Q: How does a binder grip a site made of a helix, a strand and loops, where greasy side chains sit among polar groups that need partners once water is pushed away? My target is an HMA domain-containing protein from the Terrabacteria group, and my binder is a nanobody.

Target: MSEVRFLVPGMTCGHCVNAVSTELSGVPGVETVEVDLETKTVVVHGSQINPNDLIAAVDEAGYEAVGLS

Starting nanobody: QVQLVESGGGLVQAGGSLRLSCAASGRTDSIDTMGWFRQAPGKEREIVGAIATKIPLVYYADSVRGRVTISRDYAQNTVYLQMNSLKPEDTAVYYCAASKDDDPFRWSEEGFYDYWGQGTQVTVSS

A: It has to match both shape and chemistry. All structures and binding effects here are computed, not measured, and may be mistaken. Numbering runs sequentially along each chain, with no antibody scheme.

Q: Following I55V in the binder's CDR2, how does binding compare with the start?

A: It is predicted to be far worse. Ile55 only grazes the target helix at Asn18, Ser21 and Thr22, yet valine, one carbon smaller, leaves no reliable binding pose. Such light contacts don't explain so large a loss.

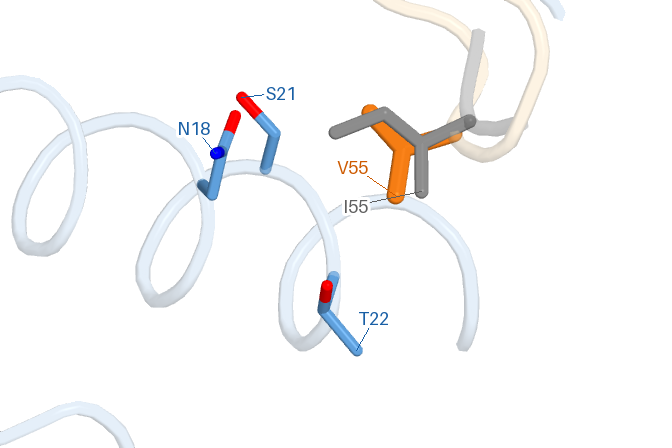
I55V beside target Asn18, Ser21 and Thr22, with the old side chain gray, the new one orange and target residues blue. Each close-up shows one of several predicted models, with close polar atoms joined by dashes; a bond that most other predictions lack is treated as absent in the text.

Q: Is P56V, next door, enhancing, neutral or detrimental?

A: Strongly detrimental to predicted affinity. Pro56 rests on target Ser25 and forms a backbone hydrogen bond with target Val33. With valine, the binder cannot be placed confidently. Proline's ring may hold the backbone in shape for that bond.

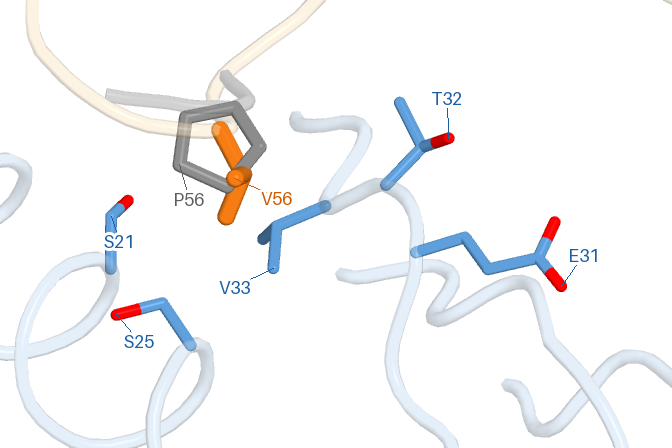
P56V near target Ser25, Thr32 and Val33.

Q: Suppose I order D103E with F105I, both in CDR3. Better or worse?

A: Far worse; expected binding drops sharply. Asp103 just brushes target Gly14, while Phe105 lies against the target's Met11 to Gly14 stretch, Val17 and Leu37. The variant has no dependable pose. Losing the ring is a plausible cause, but the two mutations aren't separated here.

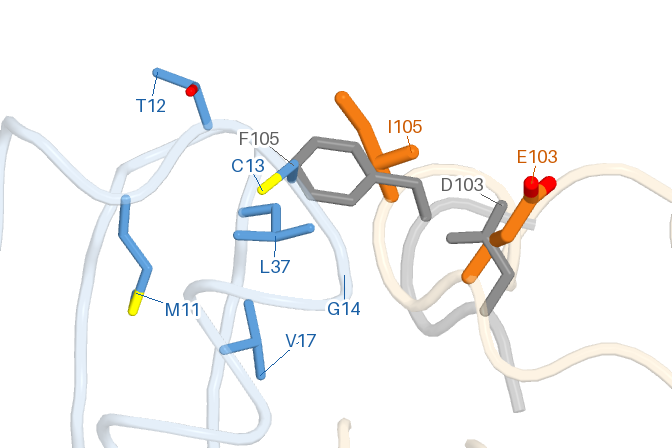
D103E and F105I by target Met11 to Gly14, Val17 and Leu37.

Q: How does F105M compare with the running best, still the starting design?

A: It is predicted to bind comparably and isn't kept. Methionine retains target Thr12, Cys13 and Leu37 but gives up Met11, Gly14 and Val17. A flexible hydrophobic chain apparently covers enough of this patch to stand in for the ring.

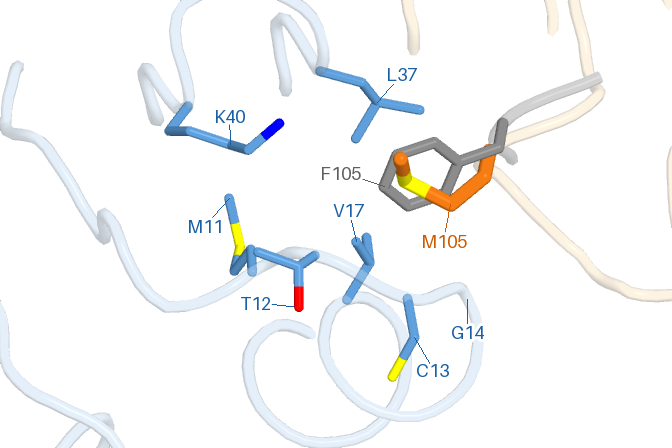
F105M with target Thr12, Cys13 and Leu37.

Q: How would you classify L57T, in CDR2?

A: Enhancing, by prediction. Leu57 sits against target Val17, Ser21, Val33 and Val35. Threonine keeps the Val35 contact and hydrogen-bonds to Ser21, so its methyl and hydroxyl seem to suit this partly polar spot. Binder Tyr59 also gains contact with Val35, and Pro56 replaces Val58 against target Thr32. L57T becomes the running best.

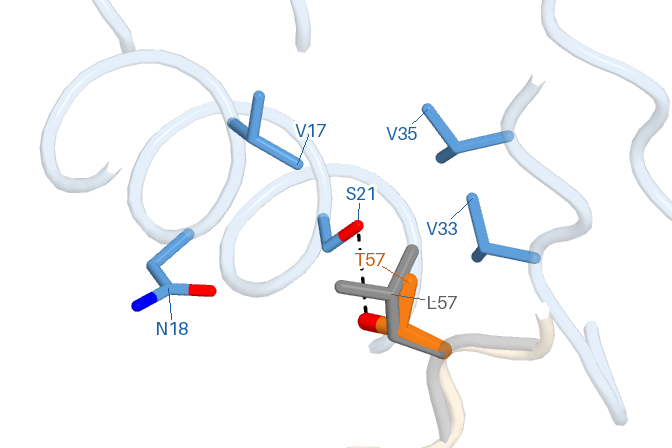
L57T among target Val17, Ser21, Val33 and Val35.

Q: Would adding K54R and F105Y give me a better or worse binder?

A: Worse; modelled binding drops. Binder position 54 has no lasting target contact as lysine or arginine. In the running best, Phe105 touches target Thr12, Cys13, Gly14 and Leu37. Tyrosine keeps these and adds hydrogen bonds to the Thr12 and Cys13 backbone, so the contacts don't account for the decline.

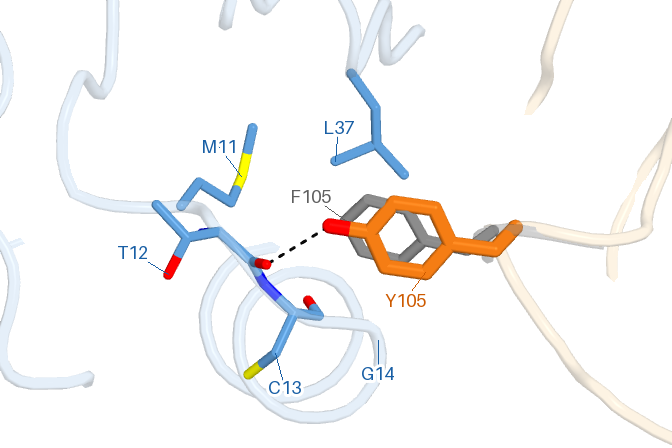
F105Y beside target Thr12, Cys13, Gly14 and Leu37.

Q: Following F105I alone, how does binding compare with the running best?

A: It is predicted to be worse. Of the ring's target partners, isoleucine keeps only Leu37, probably because its short, branched chain cannot reach Thr12 and Cys13. Elsewhere, binder Thr57 settles against target Ser21, while Tyr59 loses target Val35.

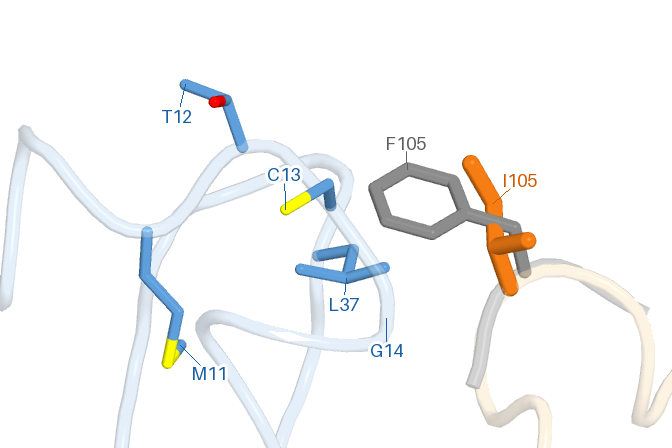
F105I near target Thr12, Cys13 and Leu37.

Q: And K54R by itself: enhancing, neutral or detrimental?

A: Detrimental to computed affinity. Neither side chain steadily engages the target, so the contacts offer no reason. This CDR2 mutation could explain the earlier loss alongside F105Y, leaving tyrosine's own effect open.

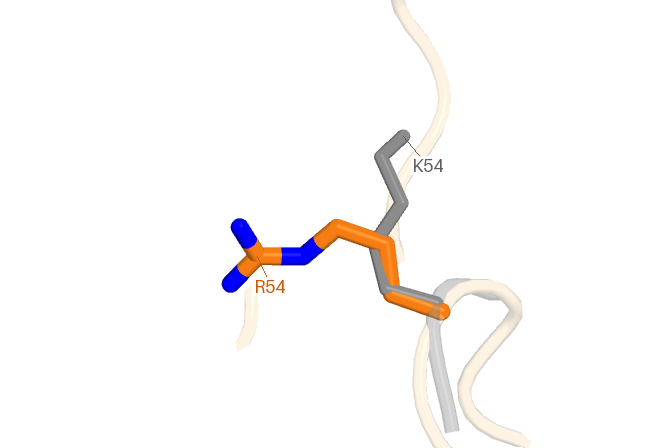
K54R, with no target residue close enough to be drawn.

Q: I'm considering D102H, in CDR3. Does binding improve or drop?

A: It is expected to drop steeply. Asp102 hardly meets target Asn18, whereas histidine hydrogen-bonds to it. However, binder Ile55 and Pro104 both lose their packing against Asn18, and Phe105 loses target Gly14, though Pro104 gains target Leu37. The new bond seems to cost more in surrounding fit than it returns.

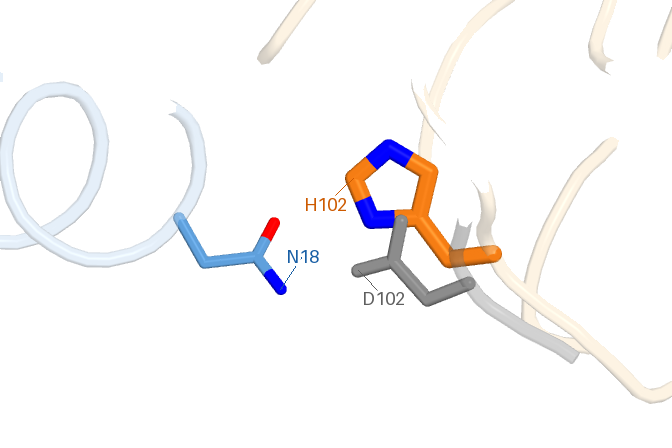
D102H beside target Asn18.

Q: How does T53V with F105Y compare with the running best?

A: It binds worse in the prediction. Binder position 53, in CDR2, makes no consistent target contact either way. Tyr105 again keeps the ring's contacts and bonds to the backbone of target Thr12 and Cys13. Valine might disturb CDR2's shape, but neither mutation can be blamed individually.

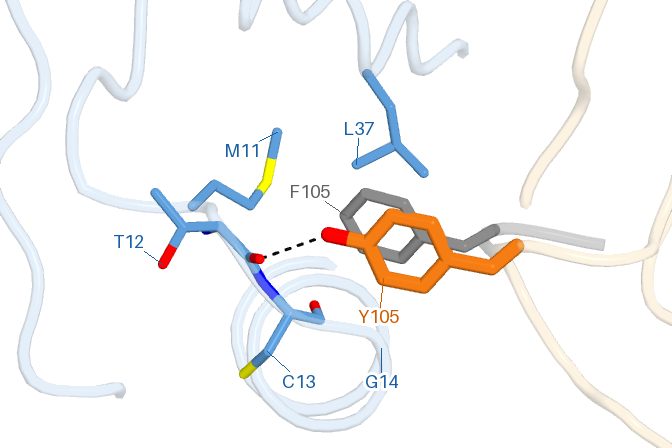
F105Y against target Met11 to Gly14 and Leu37.

Q: What class of effect does T57S have?

A: Strongly detrimental, as modelled. Serine preserves the hydrogen bond to target Ser21 but lacks threonine's methyl group, and the contact with target Val35 disappears. That suggests the hydroxyl alone is not enough.

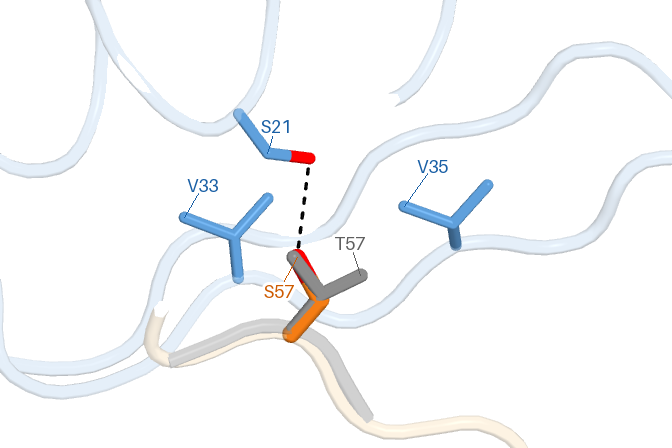
T57S with target Ser21, Val33 and Val35.

Q: If I order Y59W, in CDR2, should I expect better or worse binding?

A: Expect far worse. Tyrosine and tryptophan both lean on target Val35, so the contacts leave this unexplained. The larger ring may be hard to accommodate beside the target strand.

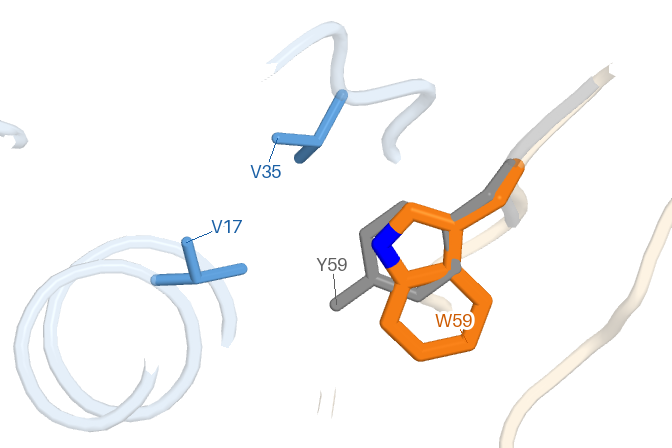
Y59W near target Val17 and Val35.

Q: Following T57N, how does the binder compare?

A: It is predicted to bind far worse. Threonine's bond to target Ser21 and packing against Val35 give way to an uncertain pose. Asparagine can hydrogen-bond too, but its longer, polar shape probably fits poorly here. The running best still carries only L57T.

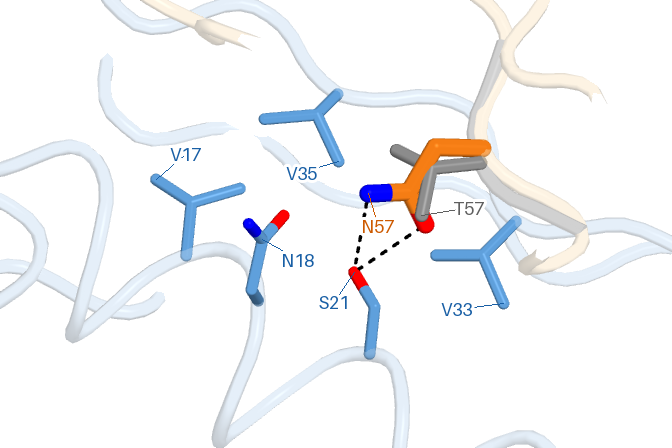
T57N among target Val17, Ser21 and Val35.

Q: Is I55L enhancing, neutral or detrimental?

A: Enhancing for predicted affinity. In the running best, Ile55 lies against target Asn18; leucine reaches Thr22 as well. It has the same atoms but branches farther from the backbone, which may fit the helix surface better. Contact with target Thr32 also passes from binder Pro56 back to Val58. I55L is carried forward with L57T.

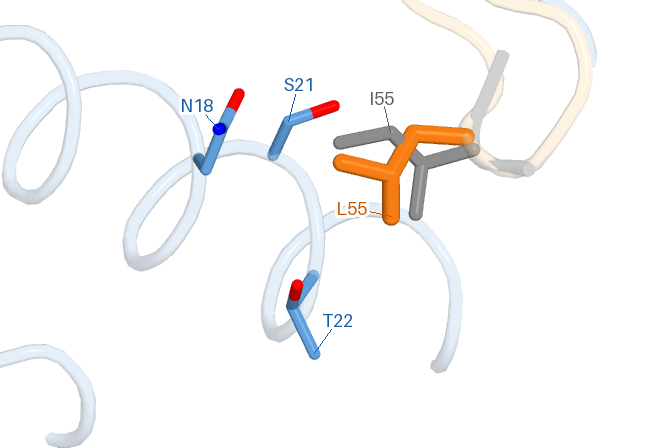
I55L beside target Asn18, Ser21 and Thr22.

Q: Would a Y59S variant bind better or worse than that?

A: Better; computed binding improves. Serine keeps tyrosine's contact with target Val35 and adds a hydrogen bond to its backbone, plausibly because the short chain puts a hydroxyl right beside the strand. Binder Asp102 now bonds to target Asn18 through backbone instead of side chain, and Phe105 trades target Gly14 for Val17. Y59S joins the running best.

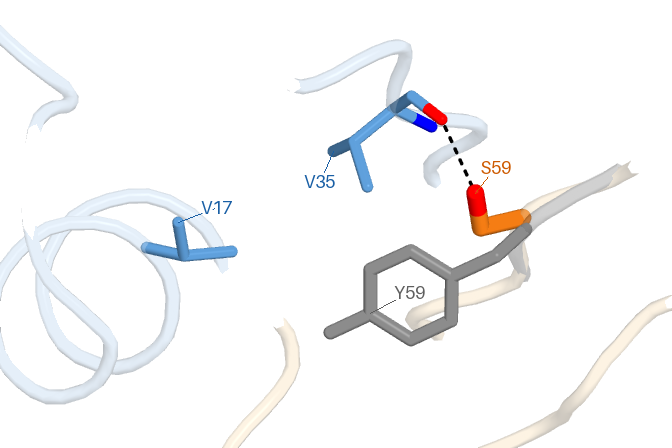
Y59S near target Val17 and Val35.

Q: With F105Y and S108K together in CDR3, how does binding compare?

A: It is predicted to be better, and both are kept. Tyr105 retains phenylalanine's contacts with target Thr12, Cys13, Val17 and Leu37, and hydrogen-bonds to the Met11 backbone. Ser108 has no stable target contact, while lysine skims target Glu38, perhaps adding some charge attraction. Either mutation, or both, could be responsible.

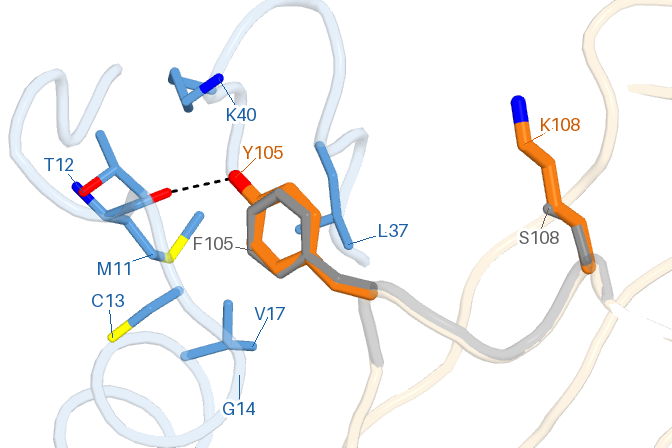
F105Y and S108K, with target Met11, Thr12, Cys13, Val17 and Leu37.

Q: How would you classify P56N?

A: Strongly detrimental in the prediction, so it isn't kept. Pro56 nestles against target Ser25 and Val33, with its backbone bonded to Val33; asparagine yields no trustworthy pose. Since a polar replacement fares as badly as valine, proline's constrained shape is probably what matters.

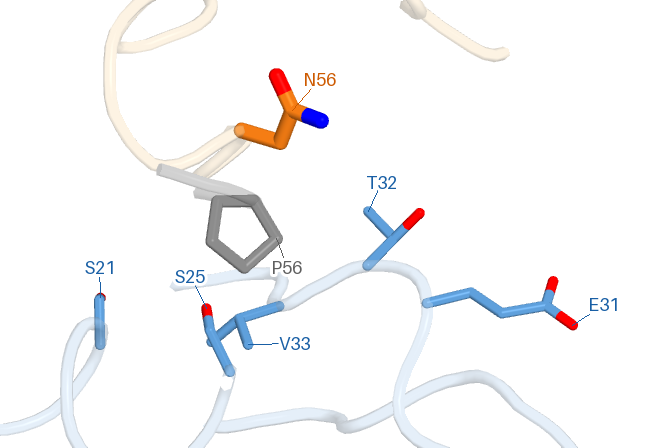
P56N near target Ser25, Thr32 and Val33.

Q: Which design is best overall?

A: The one with I55L, L57T, Y59S, F105Y and S108K. It is predicted to bind far better than the start, and its modelled interface is confident.

Final sequence: QVQLVESGGGLVQAGGSLRLSCAASGRTDSIDTMGWFRQAPGKEREIVGAIATKLPTVSYADSVRGRVTISRDYAQNTVYLQMNSLKPEDTAVYYCAASKDDDPYRWKEEGFYDYWGQGTQVTVSS

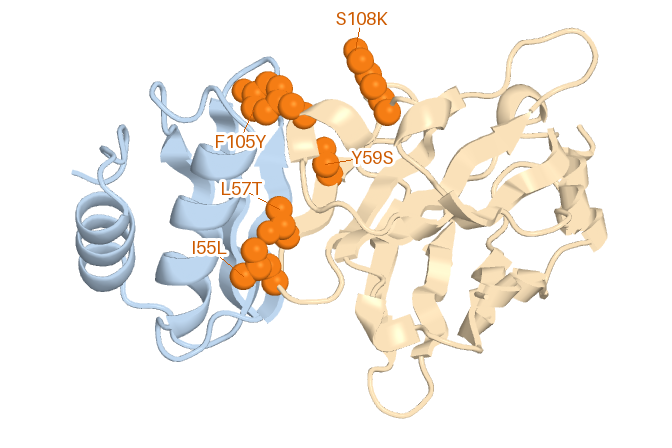
The whole final complex, with the target pale blue, the binder pale orange and side chains that differ from the start as orange spheres.

Q: What does this target want from a binder?

A: The predictions favor a CDR2 that pairs with the target strand, through backbone hydrogen bonds from Pro56 to target Val33 and from Val58 to target Val33 and Val35. Around that pairing, they favor proline at 56, leucine at 55 against the helix, and a small hydroxyl side chain at 59. At 57 they favor threonine, which serves both polar Ser21 and nonpolar Val35 on the target.

In CDR3, Pro104 lies on the target helix, and position 105 does best with a side chain that spans target Thr12, Cys13 and Leu37. Phenylalanine and methionine both do, as does tyrosine, whose only gain comes together with Lys108 in a design already carrying Leu55 and Ser59. In the framework, Tyr60 rests on target Glu34 and Arg65 forms a salt bridge with target Asp36, while Asp62 sits near the like charges of target Asp36 and Glu38. No variant tests those framework positions.

The predictions argue against replacing Pro56, shortening 55 to valine, or putting serine or asparagine at 57, tryptophan at 59, histidine at 102 or isoleucine at 105. Even the mild K54R, with no steady target contact, carries a predicted cost. New hydrogen bonds are favored at 57 and 59, where packing against target Val35 survives, but an extra bond alone does not assure better predicted binding.